# An antibody Fv against an Arm DNA-binding domain

The surface our antibody covers runs from a charged loop, along exposed strand edges, to a helical face with both nonpolar and charged side chains. It belongs to an Arm DNA-binding domain-containing protein from Flavobacteriaceae. Every structure here is computed, and each verdict on binding comes from a prediction about the interface, with nothing measured.

Target sequence: MRTYLTLLLDTRRAKKDGSFPIIFRLTHLRKTTSISTGYSILEKYWDYRKCSIRKTYSKVASIATLNTLLLKEEAKANDIINKLHDKGQLNFMSITQIKNRITRKSNYDSFYKYGESLAED

Starting Fv: VH: EVQLVESGGGLVQPGGSLRLSCAASGFTLDDTFIHWVRQAPGKGLEWVASINPSFGRTYYADSVKGRFTISADTSKNTAYLQMNSLRAEDTAVYYCARFRITVEELHLTLSYYWGQGTLVTVSS VL: DIQMTQSPSSLSASVGDRVTITCRASQSIDDTEAWYQQKPGKAPKLLIYSASYLHSGVPSRFSGSRSGTDFTLTISSLQPEDFATYYCQQFEIPGLRLTFGQGTKVEIK

Folding the sequences together gives this model.
């Protein structure tokens, strides 16, 4: 399947403290885009093989909770992608449209007058 | 240089609406969390809402749930608070704050930056 | 929901005094507690994060500690610029809900 989402570090955007943003990388038809989690981490605490925070985080409850959240959001996003694929819709969508479905942009627009409806996918 | 500028405050009647803006410069919103925190005259700090601008996750205090909507437009590097069905008890200075969390082995490191605030007055 | 009960609501002190402010969480929280200073007409300023870590640029006379659900801010020798209102605050992951204590006003005696 040509569409998938991966949790990783954005090593191109180091912070002043040497940490990197934790992002979801969405790939669709040879294009990529990023969804920032809002969290950053020092590289030595990242597990590149598992694409998650290293197991040492299990000793600190707040870090364990964060790692569980990140994995849960990854699973939800891929479930959305799989459902779009099963409906045959995925190949007719731009990467921006898929990103908007994953980020629930429609929830924000339901409280405002919006020039365009999400029904125009 | 990091800067947050709130705007859109003013005087409004009960039941009315206002939209607050939080314009960011010196950083991109998609790397951070944005909070709205309010302070009624002579009172303490009260959290209102939070958003992860890139991922679109939103969270609300019970006192504003269903009436307020937090949003962000990362292309304009601006966060918003849409306030509907305003009540007298919503009168406050509204602060926008940037919140970054960095994971370290034994703790989370926090970095906060606050705007100057914008006043919302709800009265007849 | 987690509530933060802060005490005292106000105190009077002299320059050079040791000041202690406490905050109790309604249930166990881990390293997700912070302390803020606010002066009149200004936005809050972060002092302490993760219960005991000093934010950049904050003087070393400020310290934070935790015992179970009790959190303490200590000013070892009060300075004229320390007269302000202090708030404890916790945040929840994953929801990023914030809860502030009621505040402690530190006034000059």
């Amino acid at each position: 399947m040509r569409t998938y989402l991966t949790l990783l570090l954005d090593t191109r955007r180091a912070k002043k403290d040497g940490s990197f943003p934790i992002i979801f990388r969405l790939t669709h038809l040879r294009k990529t885009t990023s969804i920032s989690t809002g969290y950053s981490i020092l590289e030595k605490y990242w597990d590149y093989r598992k694409c998650s925070i290293r197991k040492t985080y299990s000793k600190v409850a707040s870090i364990a909770t964060l790692n569980t959240l990140l994995l849960k959001e990854e699973a939800k996003a891929n479930d959305i992608i799989n459902k779009l694929h099963d409906k045959g819709q995925l190949n007719f969508m731009s990467i921006t449209q898929i990103k908007n479905r994953i980020t629930r942009k429609s929830n924000y627009d339901s409280f405002y007058k919006y020039g365009e409806s999400l029904a125009e996918d | 240089e990091v800067q947050l500028v709130e705007s859109g405050g003013g005087l409004v009647q009960p039941g009315g609406s206002l939209r607050l803006s939080c314009a960011a410069s010196g950083f991109t919103l998609d790397d951070t969390f944005i909070h709205w925190v309010r302070q009624a005259p002579g009172k303490g700090l009260e959290w209102v809402a939070s958003i992860n601008p890139s991922f679109g996750r939103t969270y609300y205090a019970d006192s504003v749930k269903g009436r307020f909507t937090i949003s962000a437009d990362t292309s304009k590097n601006t966060a918003y608070l849409q306030m509907n069905s305003l009540r007298a008890e919503d009168t406050a200075v509204y602060y926008c704050a940037r919140f970054r969390i960095t994971v370290e082995e034994l703790h989370l490191t926090l970095s906060y930056y606050w705007g100057q605030g914008t006043l919302v007055t709800v009265s007849s | 929901d987690i509530q933060m009960t802060q005490s005292p609501s106000s105190l009077s002190a002299s320059v050079g005094d040791r000041v202690t402010i406490t905050c109790r969480a309604s249930q166990s929280i881990d390293d997700t507690e912070a302390w803020y200073q606010q002066k009149p007409g200004k936005a809050p300023k972060l002092l302490i994060y993760s219960a005991s870590y000093l934010h950049s640029g904050v003087p070393s006379r400020f310290s934070g500690s935790r015992s179970g659900t009790d959190f303490t801010l200590t000013i070892s020798s009060l300075q004229p610029e320390d007269f302000a209102t202090y708030y404890c605050q916790q945040f929840e992951i994953p929801g990023l809900r914030l809860t502030f204590g009621q505040g402690t006003k530190v006034e000059i005696k």

Numbering is sequential along each chain. Antibody residues are marked heavy or light; all others are the target's.

At the outset, heavy CDR-H3 pairs its backbone with S40, and heavy V103 rests against I41, I53 and I63. Heavy D31 forms salt bridges with R13 and K15, CDR-H2 lies along I35 to T37, and the light chain covers the helix from A61 to L69.

## 1. Heavy 104 and light 96

We begin with heavy E104->L / light L96->V, and predicted binding is about the same. In CDR-H3, the glutamate only grazes the target, whereas leucine settles against D17 and L42. In CDR-L3, valine gives up a faint contact with Y39. Heavy V103 gains a backbone hydrogen bond with L42 but loses I53, so the changes may cancel. We keep the starting design.

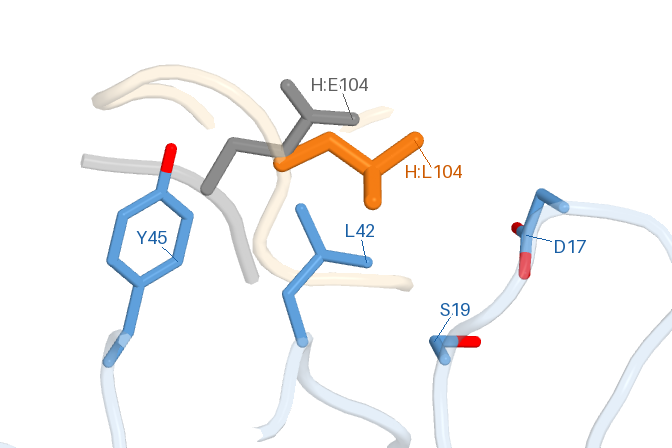
Heavy E104->L near target D17, L42 and Y45, with the old side chain gray, the new one orange and the target blue. In every panel, a dashed line is a polar contact in that particular model; the text follows the consensus of the predictions, so the two can differ.

## 2. Heavy 57 and light 96

Heavy R57->K / light L96->F scores below the starting design. In CDR-H2, lysine keeps the arginine's salt bridge to E73 and stays near the positive K76. Phenylalanine brushes Y39, just as leucine did. These contacts offer little explanation, and both substitutions are dropped.

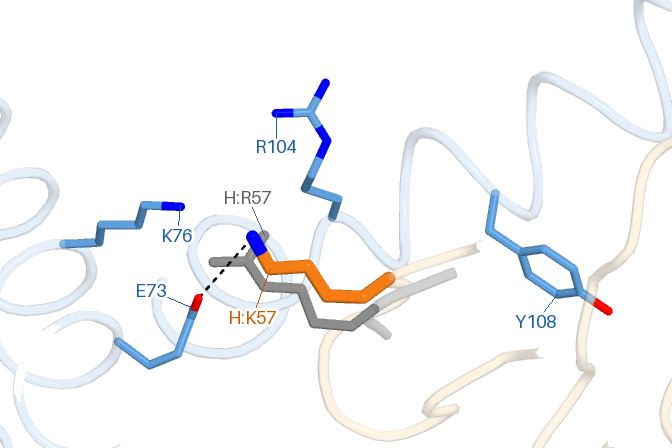
Heavy R57->K near target E73, K76 and R104.

## 3. Heavy 33, 54, 105 and 108

With heavy F33->R / S54->N / E105->Q / L108->Y comes a large predicted loss. The complex cannot be modelled reliably, so we know only the old contacts: heavy F33 against G38 and Y39, heavy S54 bonded to the backbone of S36, heavy E105 against Y45, and heavy L108 against S62 and I63. Putting a charge in place of the aromatic ring could be costly, but we cannot single it out.

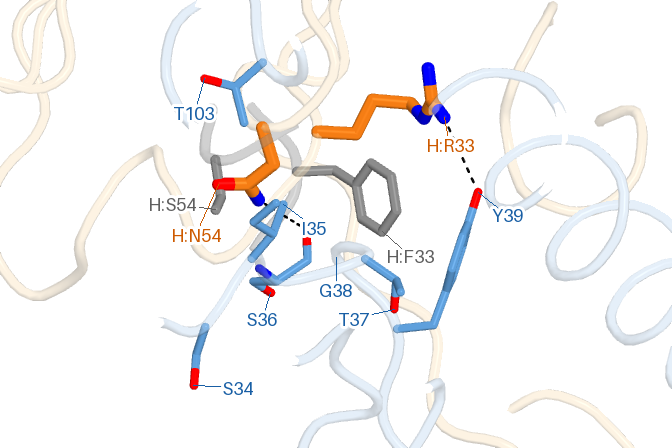
Heavy S54->N / F33->R beside the target stretch from S34 to Y39.

## 4. Heavy 51 and 55

Heavy I51->N / F55->G leaves predicted binding essentially unchanged. Heavy 51 has no steady contact in either form. Glycine removes the ring that lay against F24 and I35, and heavy S54 loses its hydrogen bond to the S36 backbone, while heavy N52 picks one up. The ring appears dispensable here, though we stay with the starting design.

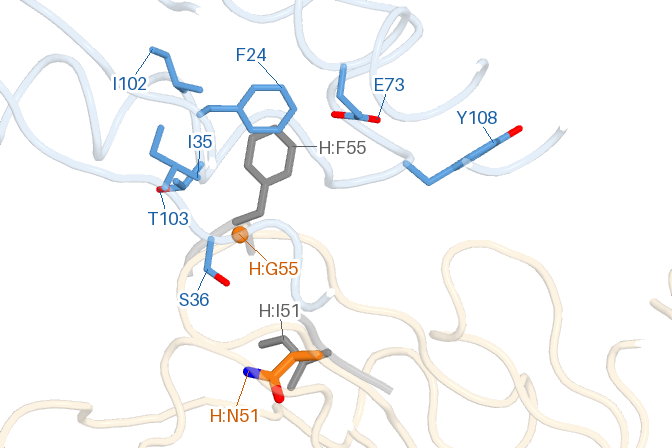
Heavy F55->G / I51->N with target F24, I35, S36 and T103.

## 5. Heavy 101 and light 93

Heavy I101->P / light I93->S is expected to reduce affinity sharply. No trustworthy pose emerges. Heavy I101 had touched Y39 and paired its backbone with S40, while light I93 covered T65 and L66. Proline lacks an amide hydrogen and may disrupt that pairing, and serine offers little nonpolar surface. Either could be responsible.

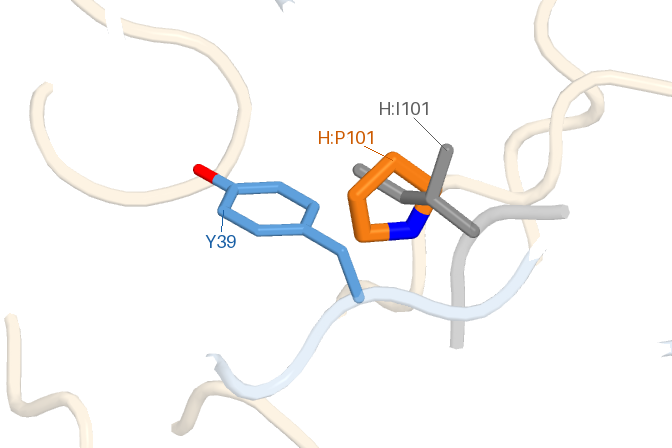
Heavy I101->P beside target Y39.

## 6. Heavy 102 and 104

Heavy T102->V / E104->G gives a predicted gain. Valine sits against S40 as threonine did, and glycine, like glutamate, makes only glancing contact. Nearby, heavy R100 gains a hydrogen bond to S40 and loses its unfavorable approach to the charge of K15. Perhaps the strand-friendly valine and flexible glycine help the loop settle. We carry both forward as the best design so far.

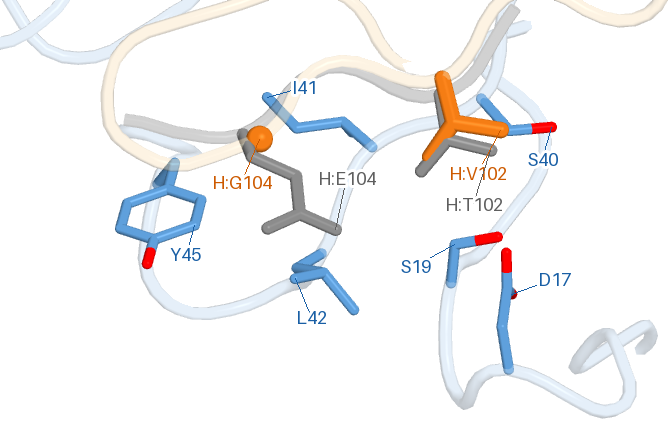
Heavy T102->V / E104->G near target S40, L42 and Y45.

## 7. Heavy 52, 100 and 106, and light 31

Predicted binding is weaker with heavy N52->V / R100->K / L106->I / light D31->S. Heavy R100 had a salt bridge to D17 and hydrogen bonds to S19 and S40; lysine keeps none of these and sits near the positive K15. Valine loses heavy N52's bond to the T37 backbone, serine loses light D31's bond to S62, and heavy 106 slips out of its light contact. The polar losses plausibly add up, and we keep the design from step 6.

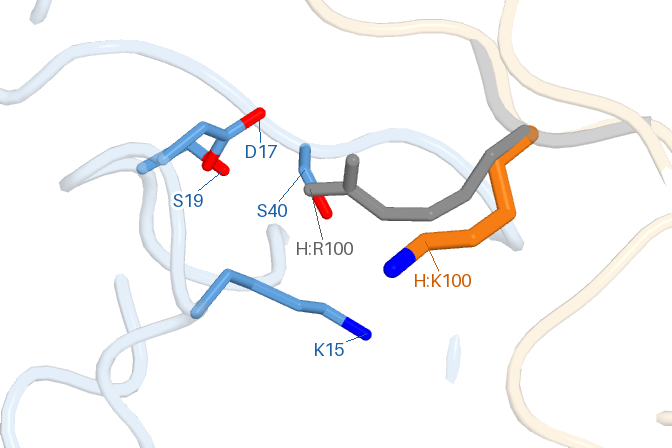
Heavy R100->K among target K15, D17, S19 and S40.

## 8. Heavy 30 and 55

Heavy D30->S / F55->L is expected to enhance affinity. Serine in CDR-H1 gives up a backbone hydrogen bond to S36. Leucine lies against T37 and E73, where phenylalanine had met F24 and I35. The smaller, flexible side chain may fit this spot better, although the two substitutions are not tested apart. Both join the best design so far.

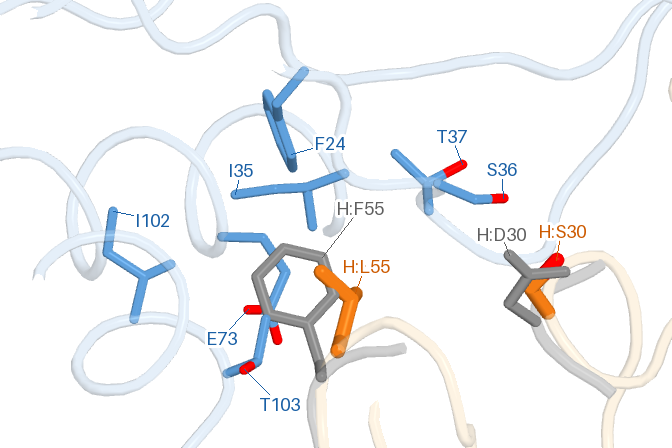
Heavy F55->L / D30->S near target F24, I35, S36, T37 and E73.

## 9. Heavy 54 and 55

Heavy S54->M / L55->I scores far below the best design so far. Methionine still touches S36, but isoleucine loses leucine's contacts with T37 and E73 and only skims the surface. Branching next to the backbone may suit this turn poorly, or methionine may crowd it. Neither is kept.

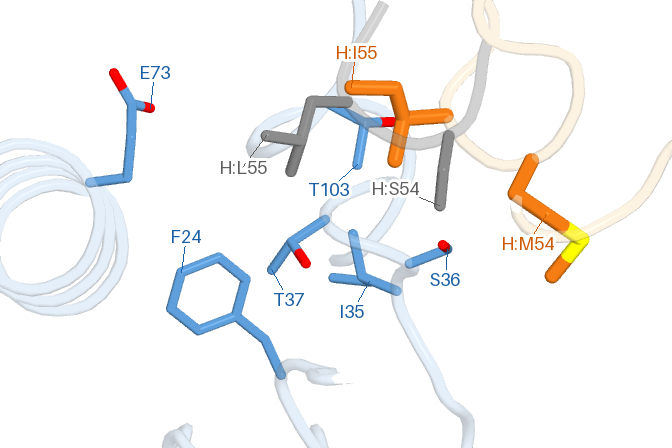
Heavy L55->I / S54->M near target I35, S36, T37 and E73.

## 10. Heavy 31 and light 30

The variant heavy D31->E / light D30->G is expected to be a weaker binder. Glutamate preserves the salt bridges to R13 and K15, but loses aspartate's hydrogen bond to S36 and its close fit against K15 and P21. Glycine in CDR-L1 lets go of A61 and S62. Keeping the charge at heavy 31 does not keep the fit, and we retain both aspartates.

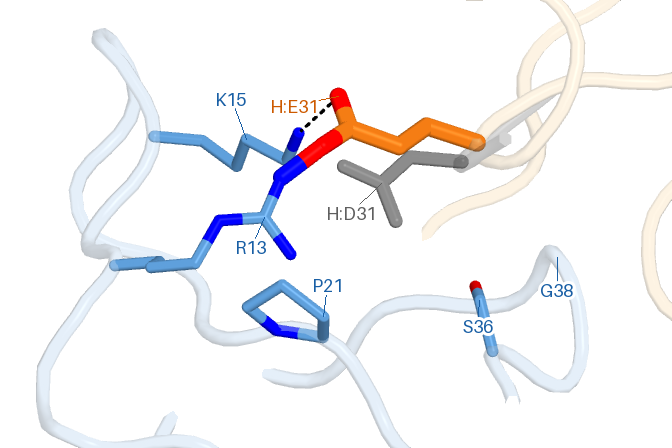
Heavy D31->E with target R13, K15, P21 and S36.

## 11. Heavy 100 and 103

For heavy R100->H / V103->S, we see a predicted loss. Histidine makes none of arginine's bonds to D17, S19 and S40. Serine loses valine's nonpolar contacts with I41, I53 and I63, along with its backbone pairing to S40 and L42. The pose shifts, and heavy I101 and D31 also lose bonds. This suggests that one or both original residues help anchor the antibody, and both stay.

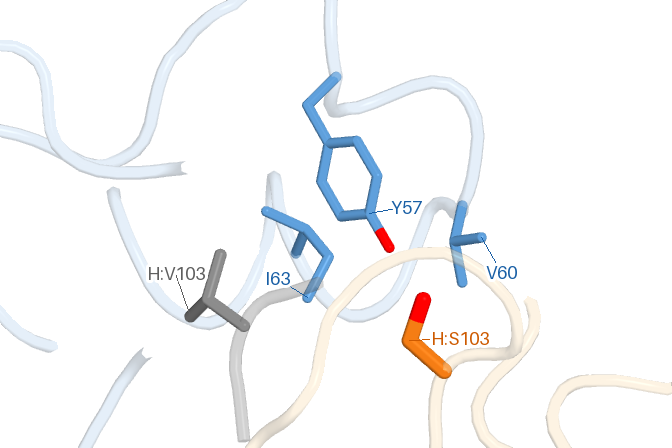
Heavy V103->S near target Y57, V60 and I63, with the old binder laid onto the new pose.

## 12. Heavy 106 and light 94

Predicted binding is stronger after heavy L106->G / light P94->E. In CDR-L3, proline rested on T65, whereas glutamate reaches K72 and forms a salt bridge. Heavy 106 remains at the fringe, but its neighbor heavy E105 gains a salt bridge to K44 and a hydrogen bond to Y45. The added charge pairing is a plausible cause, and we carry both substitutions forward.

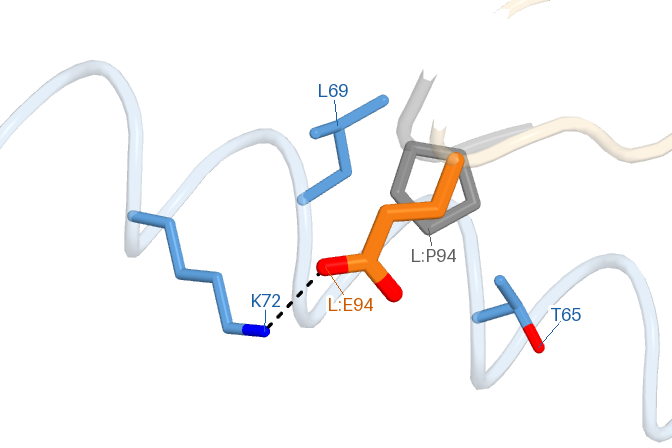
Light P94->E beside target T65, L69 and K72.

## 13. Heavy 55 and 104

Heavy L55->E / G104->L brings a steep predicted loss. Glutamate abandons T37 and E73 and just grazes T103, perhaps repelled by the acidic E73. Leucine at heavy 104 finds no steady partner, and heavy V102 leaves S40. That leucine was tolerated in step 1, which casts suspicion on the glutamate, though the loop has changed since. We keep neither.

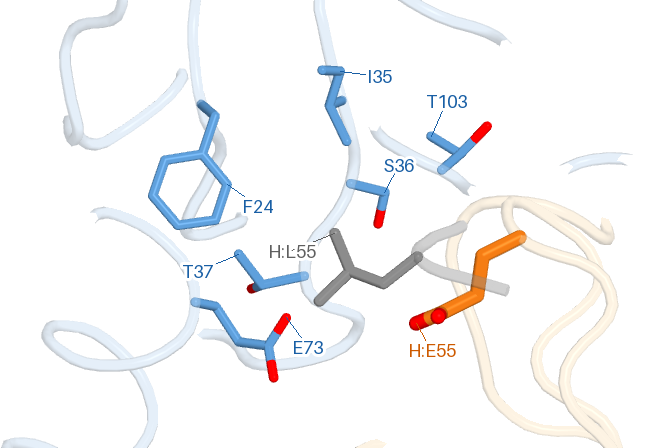
Heavy L55->E near target T37, E73 and T103.

## 14. Heavy 33 and 55

With heavy F33->Y / L55->D, predicted binding is far weaker. Tyrosine keeps G38 but loses Y39. Aspartate trades T37 and E73 for T103, and heavy D31 loses its bond to S36, as in step 13. The recurring pattern suggests that an acid is unwelcome at heavy 55, although tyrosine may contribute. The design from step 12 stands.

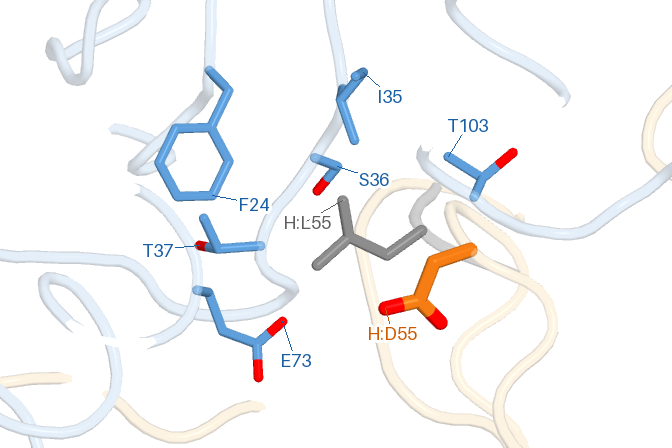
Heavy L55->D near target T37, E73 and T103.

## 15. Heavy 54, 101, 107 and 111

Heavy S54->G / I101->V / H107->K / S111->T scores above the best design so far. Valine preserves the contact with Y39 and the backbone pairing with S40. Glycine loses serine's hydrogen bond to S36, heavy 107 still only brushes I63, and heavy 111 stays off the target. Light E94 gains contact with L69, while heavy E105 loses its salt bridge to K44. The contacts do not explain the gain, though glycine might relax the CDR-H2 turn. All four are kept.

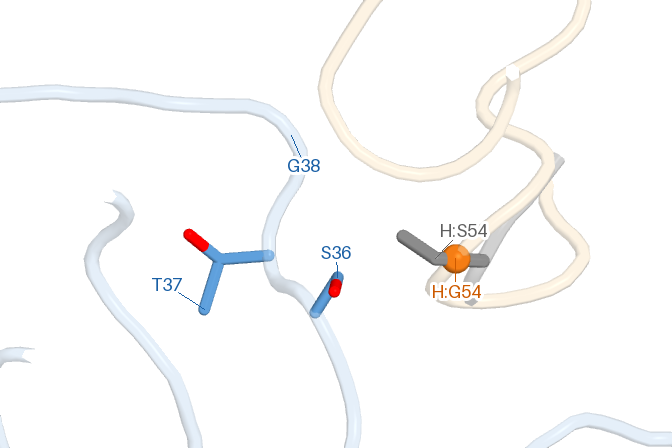
Heavy S54->G beside target S36, T37 and G38.

## What the target wants

The best design overall combines steps 6, 8, 12 and 15. It has a confidently modelled interface and is predicted to bind far more strongly than the start.

Its sequence: VH: EVQLVESGGGLVQPGGSLRLSCAASGFTLSDTFIHWVRQAPGKGLEWVASINPGLGRTYYADSVKGRFTISADTSKNTAYLQMNSLRAEDTAVYYCARFRVVVGEGKLTLTYYWGQGTLVTVSS VL: DIQMTQSPSSLSASVGDRVTITCRASQSIDDTEAWYQQKPGKAPKLLIYSASYLHSGVPSRFSGSRSGTDFTLTISSLQPEDFATYYCQQFEIEGLRLTFGQGTKVEIK

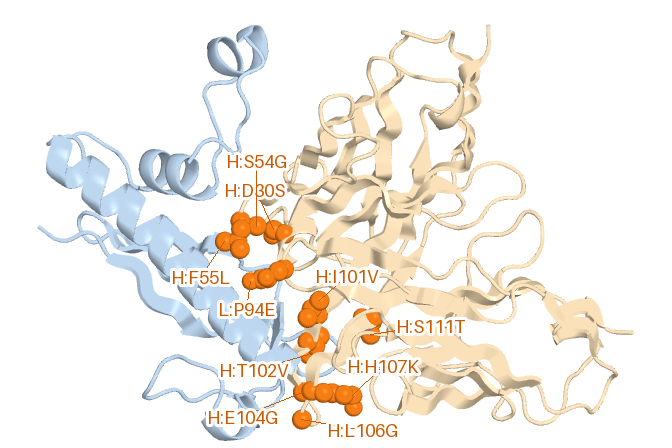
The whole final complex, with the target pale blue, the antibody pale orange and side chains that differ from the start as orange spheres.

Because substitutions come in groups, the preferences for single positions are inferences. The predictions favor a CDR-H3 that pairs its backbone with S40 and L42, with valines at heavy 101 to 103, the last resting against I41, I53 and I63. Glycines suit heavy 54, 104 and 106. Around that core, they favor aspartate at heavy 31 for R13 and K15, arginine at heavy 100 for D17 and S19, and glutamate at light 94 for K72. Heavy N52 and R57 supply polar partners for T37 and E73. Heavy F33 and L55, with light I93, provide nonpolar cover, and light D30 fits against A61 and S62.

The predictions argue against acids at heavy 55, proline in the paired strand and a small polar residue at heavy 103. Even conservative swaps, such as lysine for arginine or glutamate for aspartate, appear in designs with weaker predicted binding, so shape and reach seem to matter here along with charge.